The surface this binder covered on peptide deformylase from Chlorobiales was an exposed beta strand, with small hydrophobic side chains along its middle and arginines around it.

Target sequence: MILPINTYSDPVLAMKAKPLKGVDSAIEELIAEMFDTMYKAPGIGLAAPQVGHSLRLVVVDISTIKEYADFKPMVVINPRIVAVRGRSLMEEGCLSVPGIAGNVVRPSAITLHYRDEKFEEHTADFHSMMARVLQHEIDHLDGTLFVDRMDKRDRRKIQKELDAIAEGRVKADYPLARDVNRVEAEA

Starting minibinder, 91 residues: GKIIIIIKDGNITIEIFKDGEKLIIIVEEKEDEELFEKLSEKVEDSIKDKDKLLEFLEEEFPDQFPKEFIESLKNKKAKITEKDGETIIEI

Predicted starting complex, target first:
Amino acid sequence: MILPINTYSDPVLAMKAKPLKGVDSAIEELIAEMFDTMYKAPGIGLAAPQVGHSLRLVVVDISTIKEYADFKPMVVINPRIVAVRGRSLMEEGCLSVPGIAGNVVRPSAITLHYRDEKFEEHTADFHSMMARVLQHEIDHLDGTLFVDRMDKRDRRKIQKELDAIAEGRVKADYPLARDVNRVEAEA
Amino acid sequence: GKIIIIIKDGNITIEIFKDGEKLIIIVEEKEDEELFEKLSEKVEDSIKDKDKLLEFLEEEFPDQFPKEFIESLKNKKAKITEKDGETIIEI
């Protein structure tokens, strides 16, 4: 099932998401829907707040990029970054900020403590594209969007586009929560 | 909250203790010589001016050093230990 995407400035995107206590059948279904939604959009990462659930749950799959075809899909529950190293500038985009891309400096490598889809604990190192996507998605769990991390000059240049999104004046090739709510209210 | 900064063997490790959690920032001379040298200088000078070190940390690592956290650290005294080629700052 494809879930509608919440966009800037929907309140759920600004909240600090709640930790999971485990993985029951409802969470298993949400994980499957999040992957379906991410692949259809398409995207390489998706956080539960982006689909209206204020939960510390992320899905990632960078294998759709040719360079990273050997990577496996990843489920990330209750993540905590425990170490960072290096600096890297990369362009980011986000399904919750349609039509906007920007350059963001972040650590180039991280050590992450998290639980997987079986709710088992792991501590692992990530670098390169995986480190980038994980940090981007974990930001959503803390109510941070990539535009909040852009250089202030670059951030100011996109303000009109951000206003358009917040006012519902944007279209995307995937369902938006704002559009679903408008149709229901008019019916 | 507190921080511990360790300079040893071409590495600077910043251990951050906040809200019952620990985060580590690692700065390697081989990876970022300019940042390593600037941070090393601020650490050495912190004996006389802890607040300039804290302001540099806020500027360079704003995600890990929000203004509120930096202000809480400014109210604390620094403890500095130099031993066996290792410099340790605790704030």

The binder's third strand paired with that edge through backbone hydrogen bonds to target Val82 and Val84, while acidic binder residues met target Arg85, Arg87 and Arg149. Every structure and change in binding described here was predicted, not measured.

## Design 1

Lys22Trp, Leu23Tyr and Ile26Thr, all in the pairing strand, scored far below the start. Leu23 had rested against target Ile81 and Val82, and Ile26 against target Arg85. No reliable complex emerged, so the responsible replacement remained unknown.

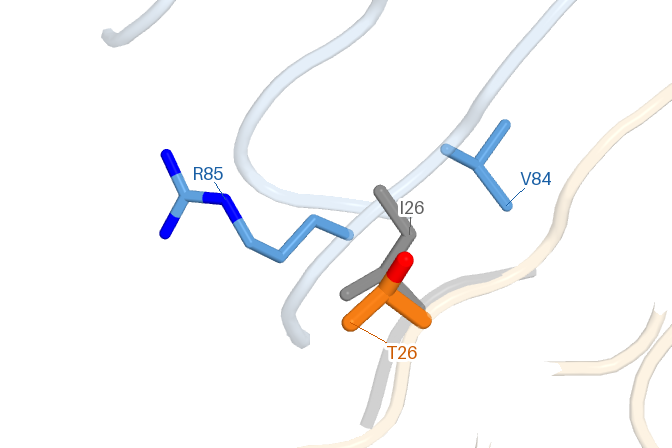
Ile26Thr is shown by target Val84 and Arg85, with the old side chain gray, the new one orange and target residues blue. Dashes in these pictures mark polar contacts in a single prediction; some don't hold up in repeat predictions, and the text doesn't count them.

## Design 2

Ile24Thr in the strand and Asp63Phe in a loop outperformed the start in silico, becoming the running best. Thr24 preserved the backbone bonds and the contact with target Ala83. Position 63 traded a salt bridge to target Arg149 for contacts with Val105, Arg106 and Arg149. Burying an aromatic ring may have been worth more than an exposed charge pair, though neither replacement was tested alone.

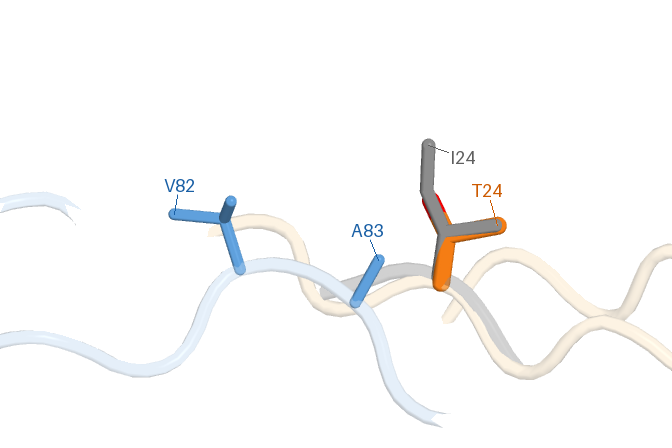
Ile24Thr is shown beside target Val82 and Ala83.

## Design 3

With Leu23Ile and Ile25Arg, the binder scored far below the running best. The original side chains had covered target Ile81 through Val84, and the variant could not be placed with confidence. Arginine plausibly suited neither the hydrophobic Val84 nor its positively charged surroundings.

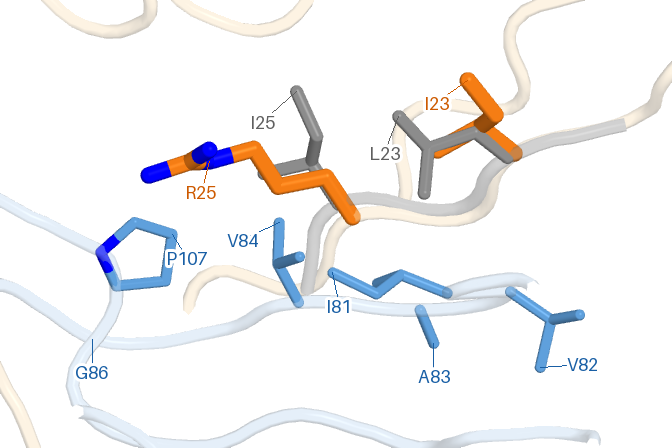
Leu23Ile and Ile25Arg are laid onto the earlier pose, near target Ile81 through Val84.

## Design 4

Thr24Met, Glu31Gln and Leu35Gln underperformed heavily in silico. Thr24 had paired with the target strand, loop residue Glu31 had grazed target Arg85, and Leu35, in the first helix, had leaned on target Arg87. Without a trustworthy new pose, the contacts offered no explanation.

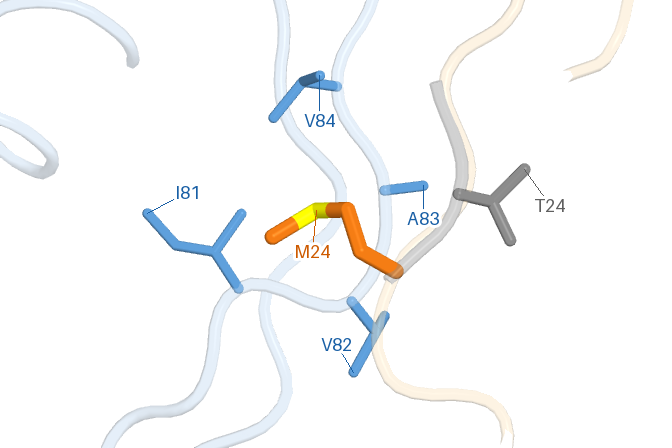
Thr24Met appears with target Ile81 through Val84.

## Design 5

The combination of Lys22Trp, Ile26Asp and Leu35Glu scored far below the running best, leaving no dependable binding geometry. Acids near target Arg85 and Arg87 might have seemed attractive, but Ile26 and Leu35 had lain against those arginines, whose long stems can offer nonpolar surface. Losing that contact may have hurt.

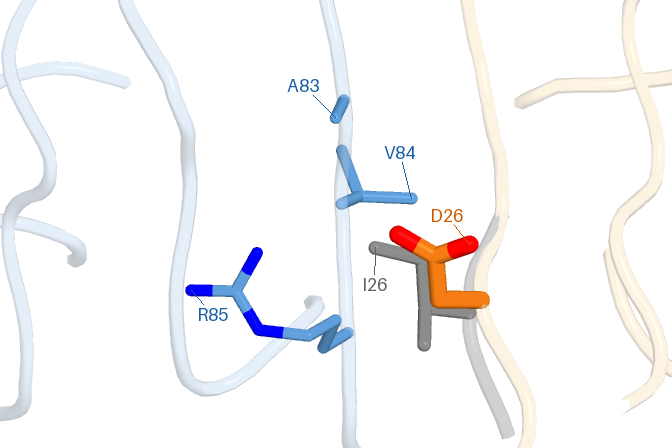
Ile26Asp is drawn with target Ala83, Val84 and Arg85.

## Design 6

Leu23Phe, Leu35Phe and Phe63Asn together underperformed the running best in silico. Phe23 extended its reach to target Val84, and Phe35 stayed against target Arg87. Asn63 hydrogen-bonded to target Arg149 but surrendered the ring's broader contact, a possible source of the loss.

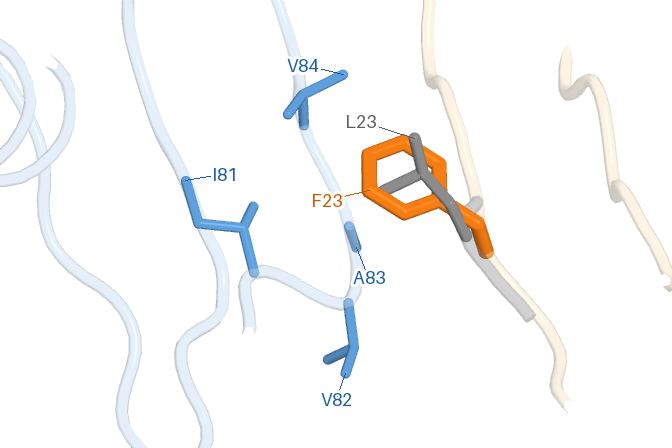
Leu23Phe is shown along target Ile81 through Val84.

## Design 7

Glu21Leu and Lys22Phe, early in the pairing strand, scored far below the running best. Glu21 had touched target Arg80, whereas Leu21 found no lasting partner. Position 22, previously in glancing contact, gained a backbone hydrogen bond to that arginine. Removing an acid beside a positive charge may have outweighed this.

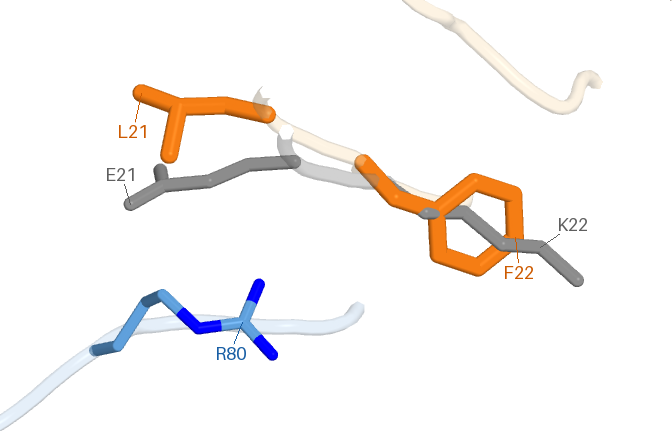
Lys22Phe and Glu21Leu appear near target Arg80.

## Design 8

Next came Leu23Phe with Thr24Tyr, which underperformed in silico. Tyr24 retained the backbone pairing, Phe23 exchanged target Ala83 for Val84, and binder Glu21 lost target Arg80. The bulky rings perhaps shifted how the strand sat.

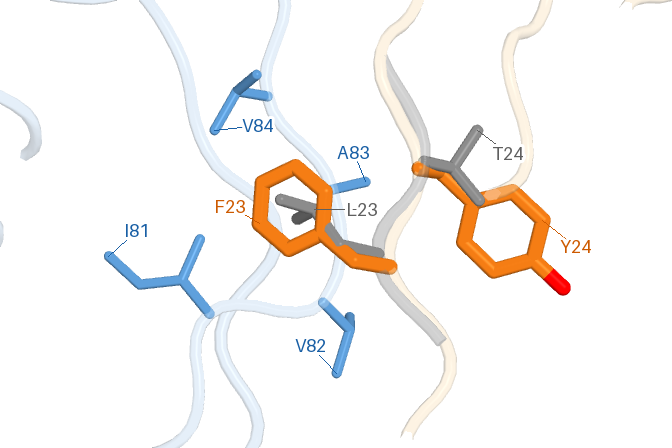
Leu23Phe and Thr24Tyr are drawn with target Ile81 through Val84.

## Design 9

Phe61Tyr in the loop, with Phe65Leu and Pro66Ile in the third helix, scored far above the running best, and all were carried forward. Tyr61 settled against target Val84, where Phe61 had made no stable contact. Binder Phe63 moved from target Arg149 onto Val84, while binder Pro62 took up Arg149, adding a backbone hydrogen bond. Positions 65 and 66 had no steady partner on the target before or after, but may have helped reshape the loop.

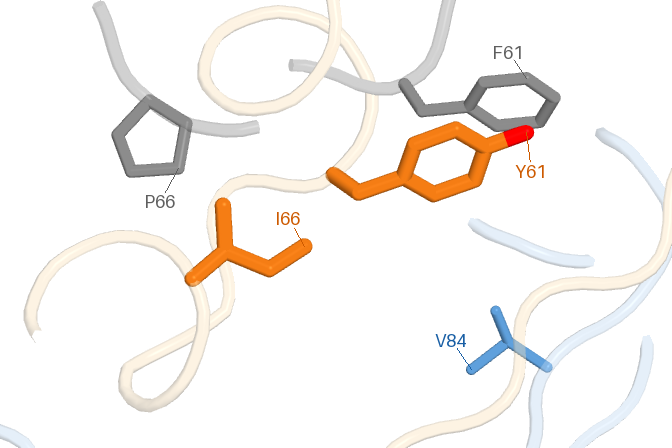
Phe61Tyr and Pro66Ile are shown with target Val84.

## Design 10

Against the new running best, Ile25Gln, Glu28Asp and Phe63Tyr underperformed by a wide margin in silico. Gln25 still met target Val84, Asp28 lost a faint contact with target Arg85, and Tyr63 hydrogen-bonded to target Gln135. However, binder Tyr61 left Val84 and binder Glu60 lost its salt bridge to target Arg87, suggesting that the new bond came with a costly rearrangement.

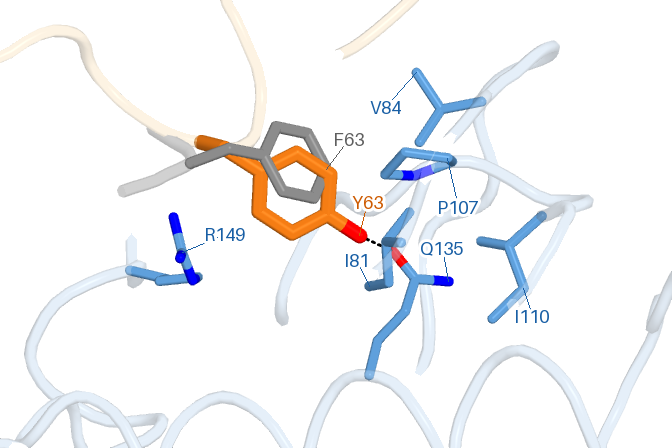
Phe63Tyr appears among target residues including Ile81, Val84 and Gln135.

## Design 11

Restoring two starting residues, through Thr24Ile and Tyr61Phe, gave a design that scored below the running best. Position 24 kept its contacts, while Phe61 disengaged from target Val84. This pointed to a role for the tyrosine without isolating it.

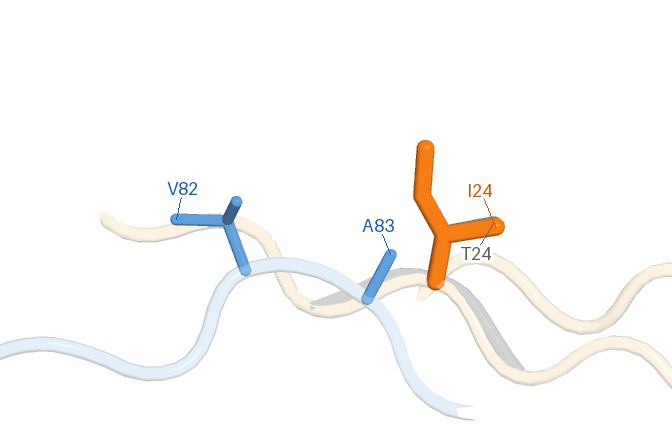
Thr24Ile is shown beside target Val82 and Ala83.

## Design 12

Ile26Val, Leu35Tyr and Gln64Met underperformed sharply in silico. The first two kept their partners, but position 64, in the third helix, switched from target Asp142 to Val84. Despite gains elsewhere, binder Tyr61 lost Val84 and binder Pro62 lost target Arg149, so methionine may have displaced the loop.

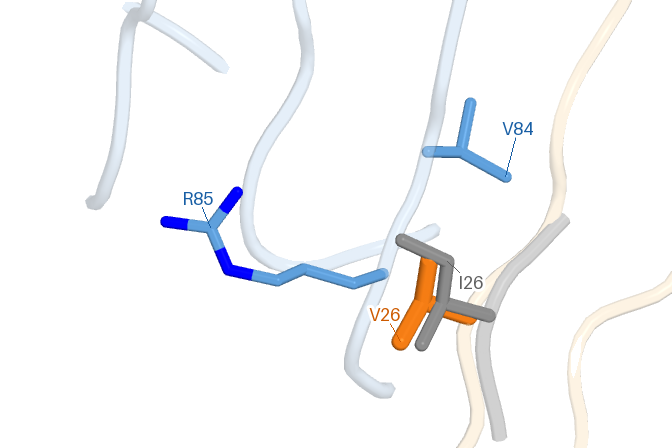
Ile26Val is drawn with target Val84 and Arg85.

## Design 13

Pairing Leu23Phe with Leu35Thr scored below the running best. Thr35 replaced nonpolar contact with a hydrogen bond to target Arg87, and Phe23 added target Val84, while binder Glu21 again lost target Arg80. The added contacts apparently did not repay those lost.

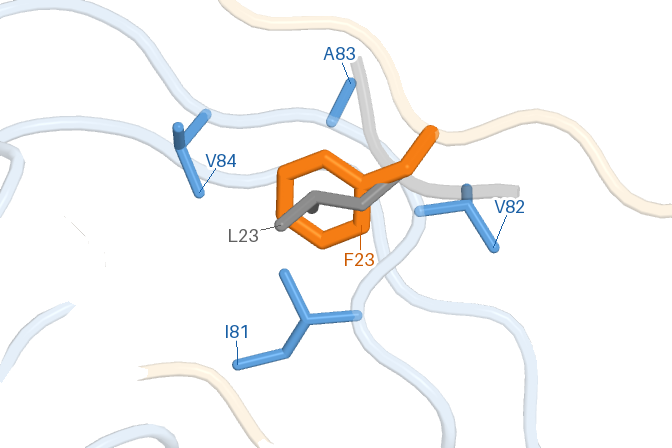
Leu23Phe appears alongside target Ile81 through Val84.

## Design 14

Ile25Val, Ser46Ala and Gln64Val scored about level with the running best, which stayed in place. Val25 still touched target Val84, Val64 still touched target Asp142, and position 46, in the first helix, remained off the interface.

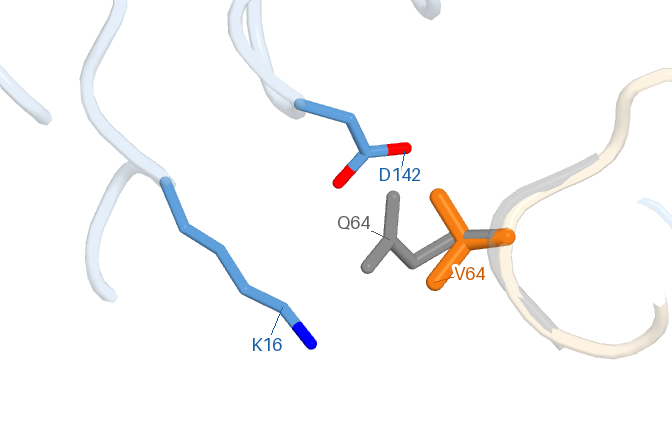
Gln64Val is shown with target Lys16 and Asp142.

## Design 15

Ile25Val with Glu60Asn roughly matched the running best in silico and was not retained. Val25 held target Val84. Position 60, in the second helix, lost its salt bridge to target Arg87, but binder Glu34 formed one, possibly compensating.

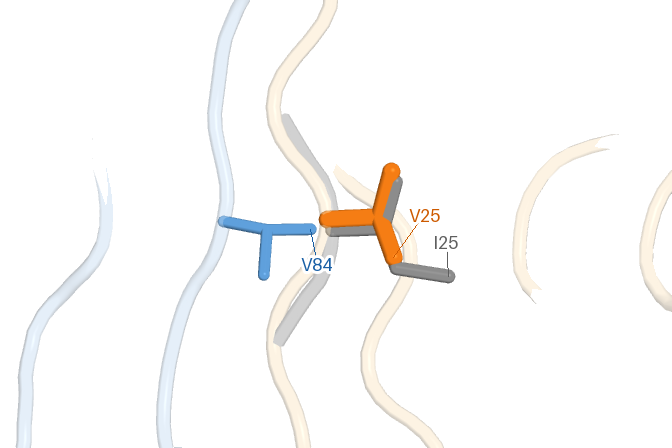
Ile25Val is drawn beside target Val84.

## What the predictions favored

The overall best was design 9, carrying Ile24Thr, Phe61Tyr, Asp63Phe, Phe65Leu and Pro66Ile. It scored far above the start, with a confidently predicted interface.

Final sequence: GKIIIIIKDGNITIEIFKDGEKLTIIVEEKEDEELFEKLSEKVEDSIKDKDKLLEFLEEEYPFQLIKEFIESLKNKKAKITEKDGETIIEI

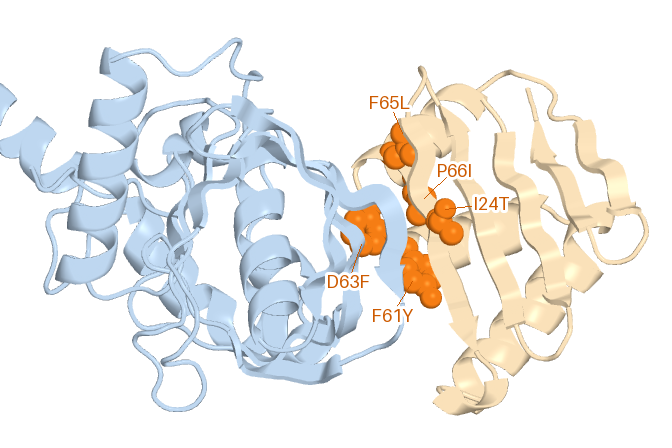
The final complex shows the target in pale blue, the binder in pale orange, and side chains that differ from the start as orange spheres.

The predictions favored a binder strand paired to target Val82 and Val84 through the backbones of Thr24 and Ile26, with moderate aliphatic side chains alongside: leucine at 23, and isoleucine or valine at 25. They also favored a loop placing Tyr61 and Phe63 on target Val84 and Pro62 against target Arg149. At the rim, the best design kept Glu21 by target Arg80, Glu31 by Arg85, and Leu35 plus acidic partners by Arg87.

Since replacements always came in groups, the warnings were tentative. The predictions argued against aromatic rings at binder positions 22 to 24, polar or charged residues at 25, 26 and 35, and new contacts gained by pulling Tyr61 away from target Val84.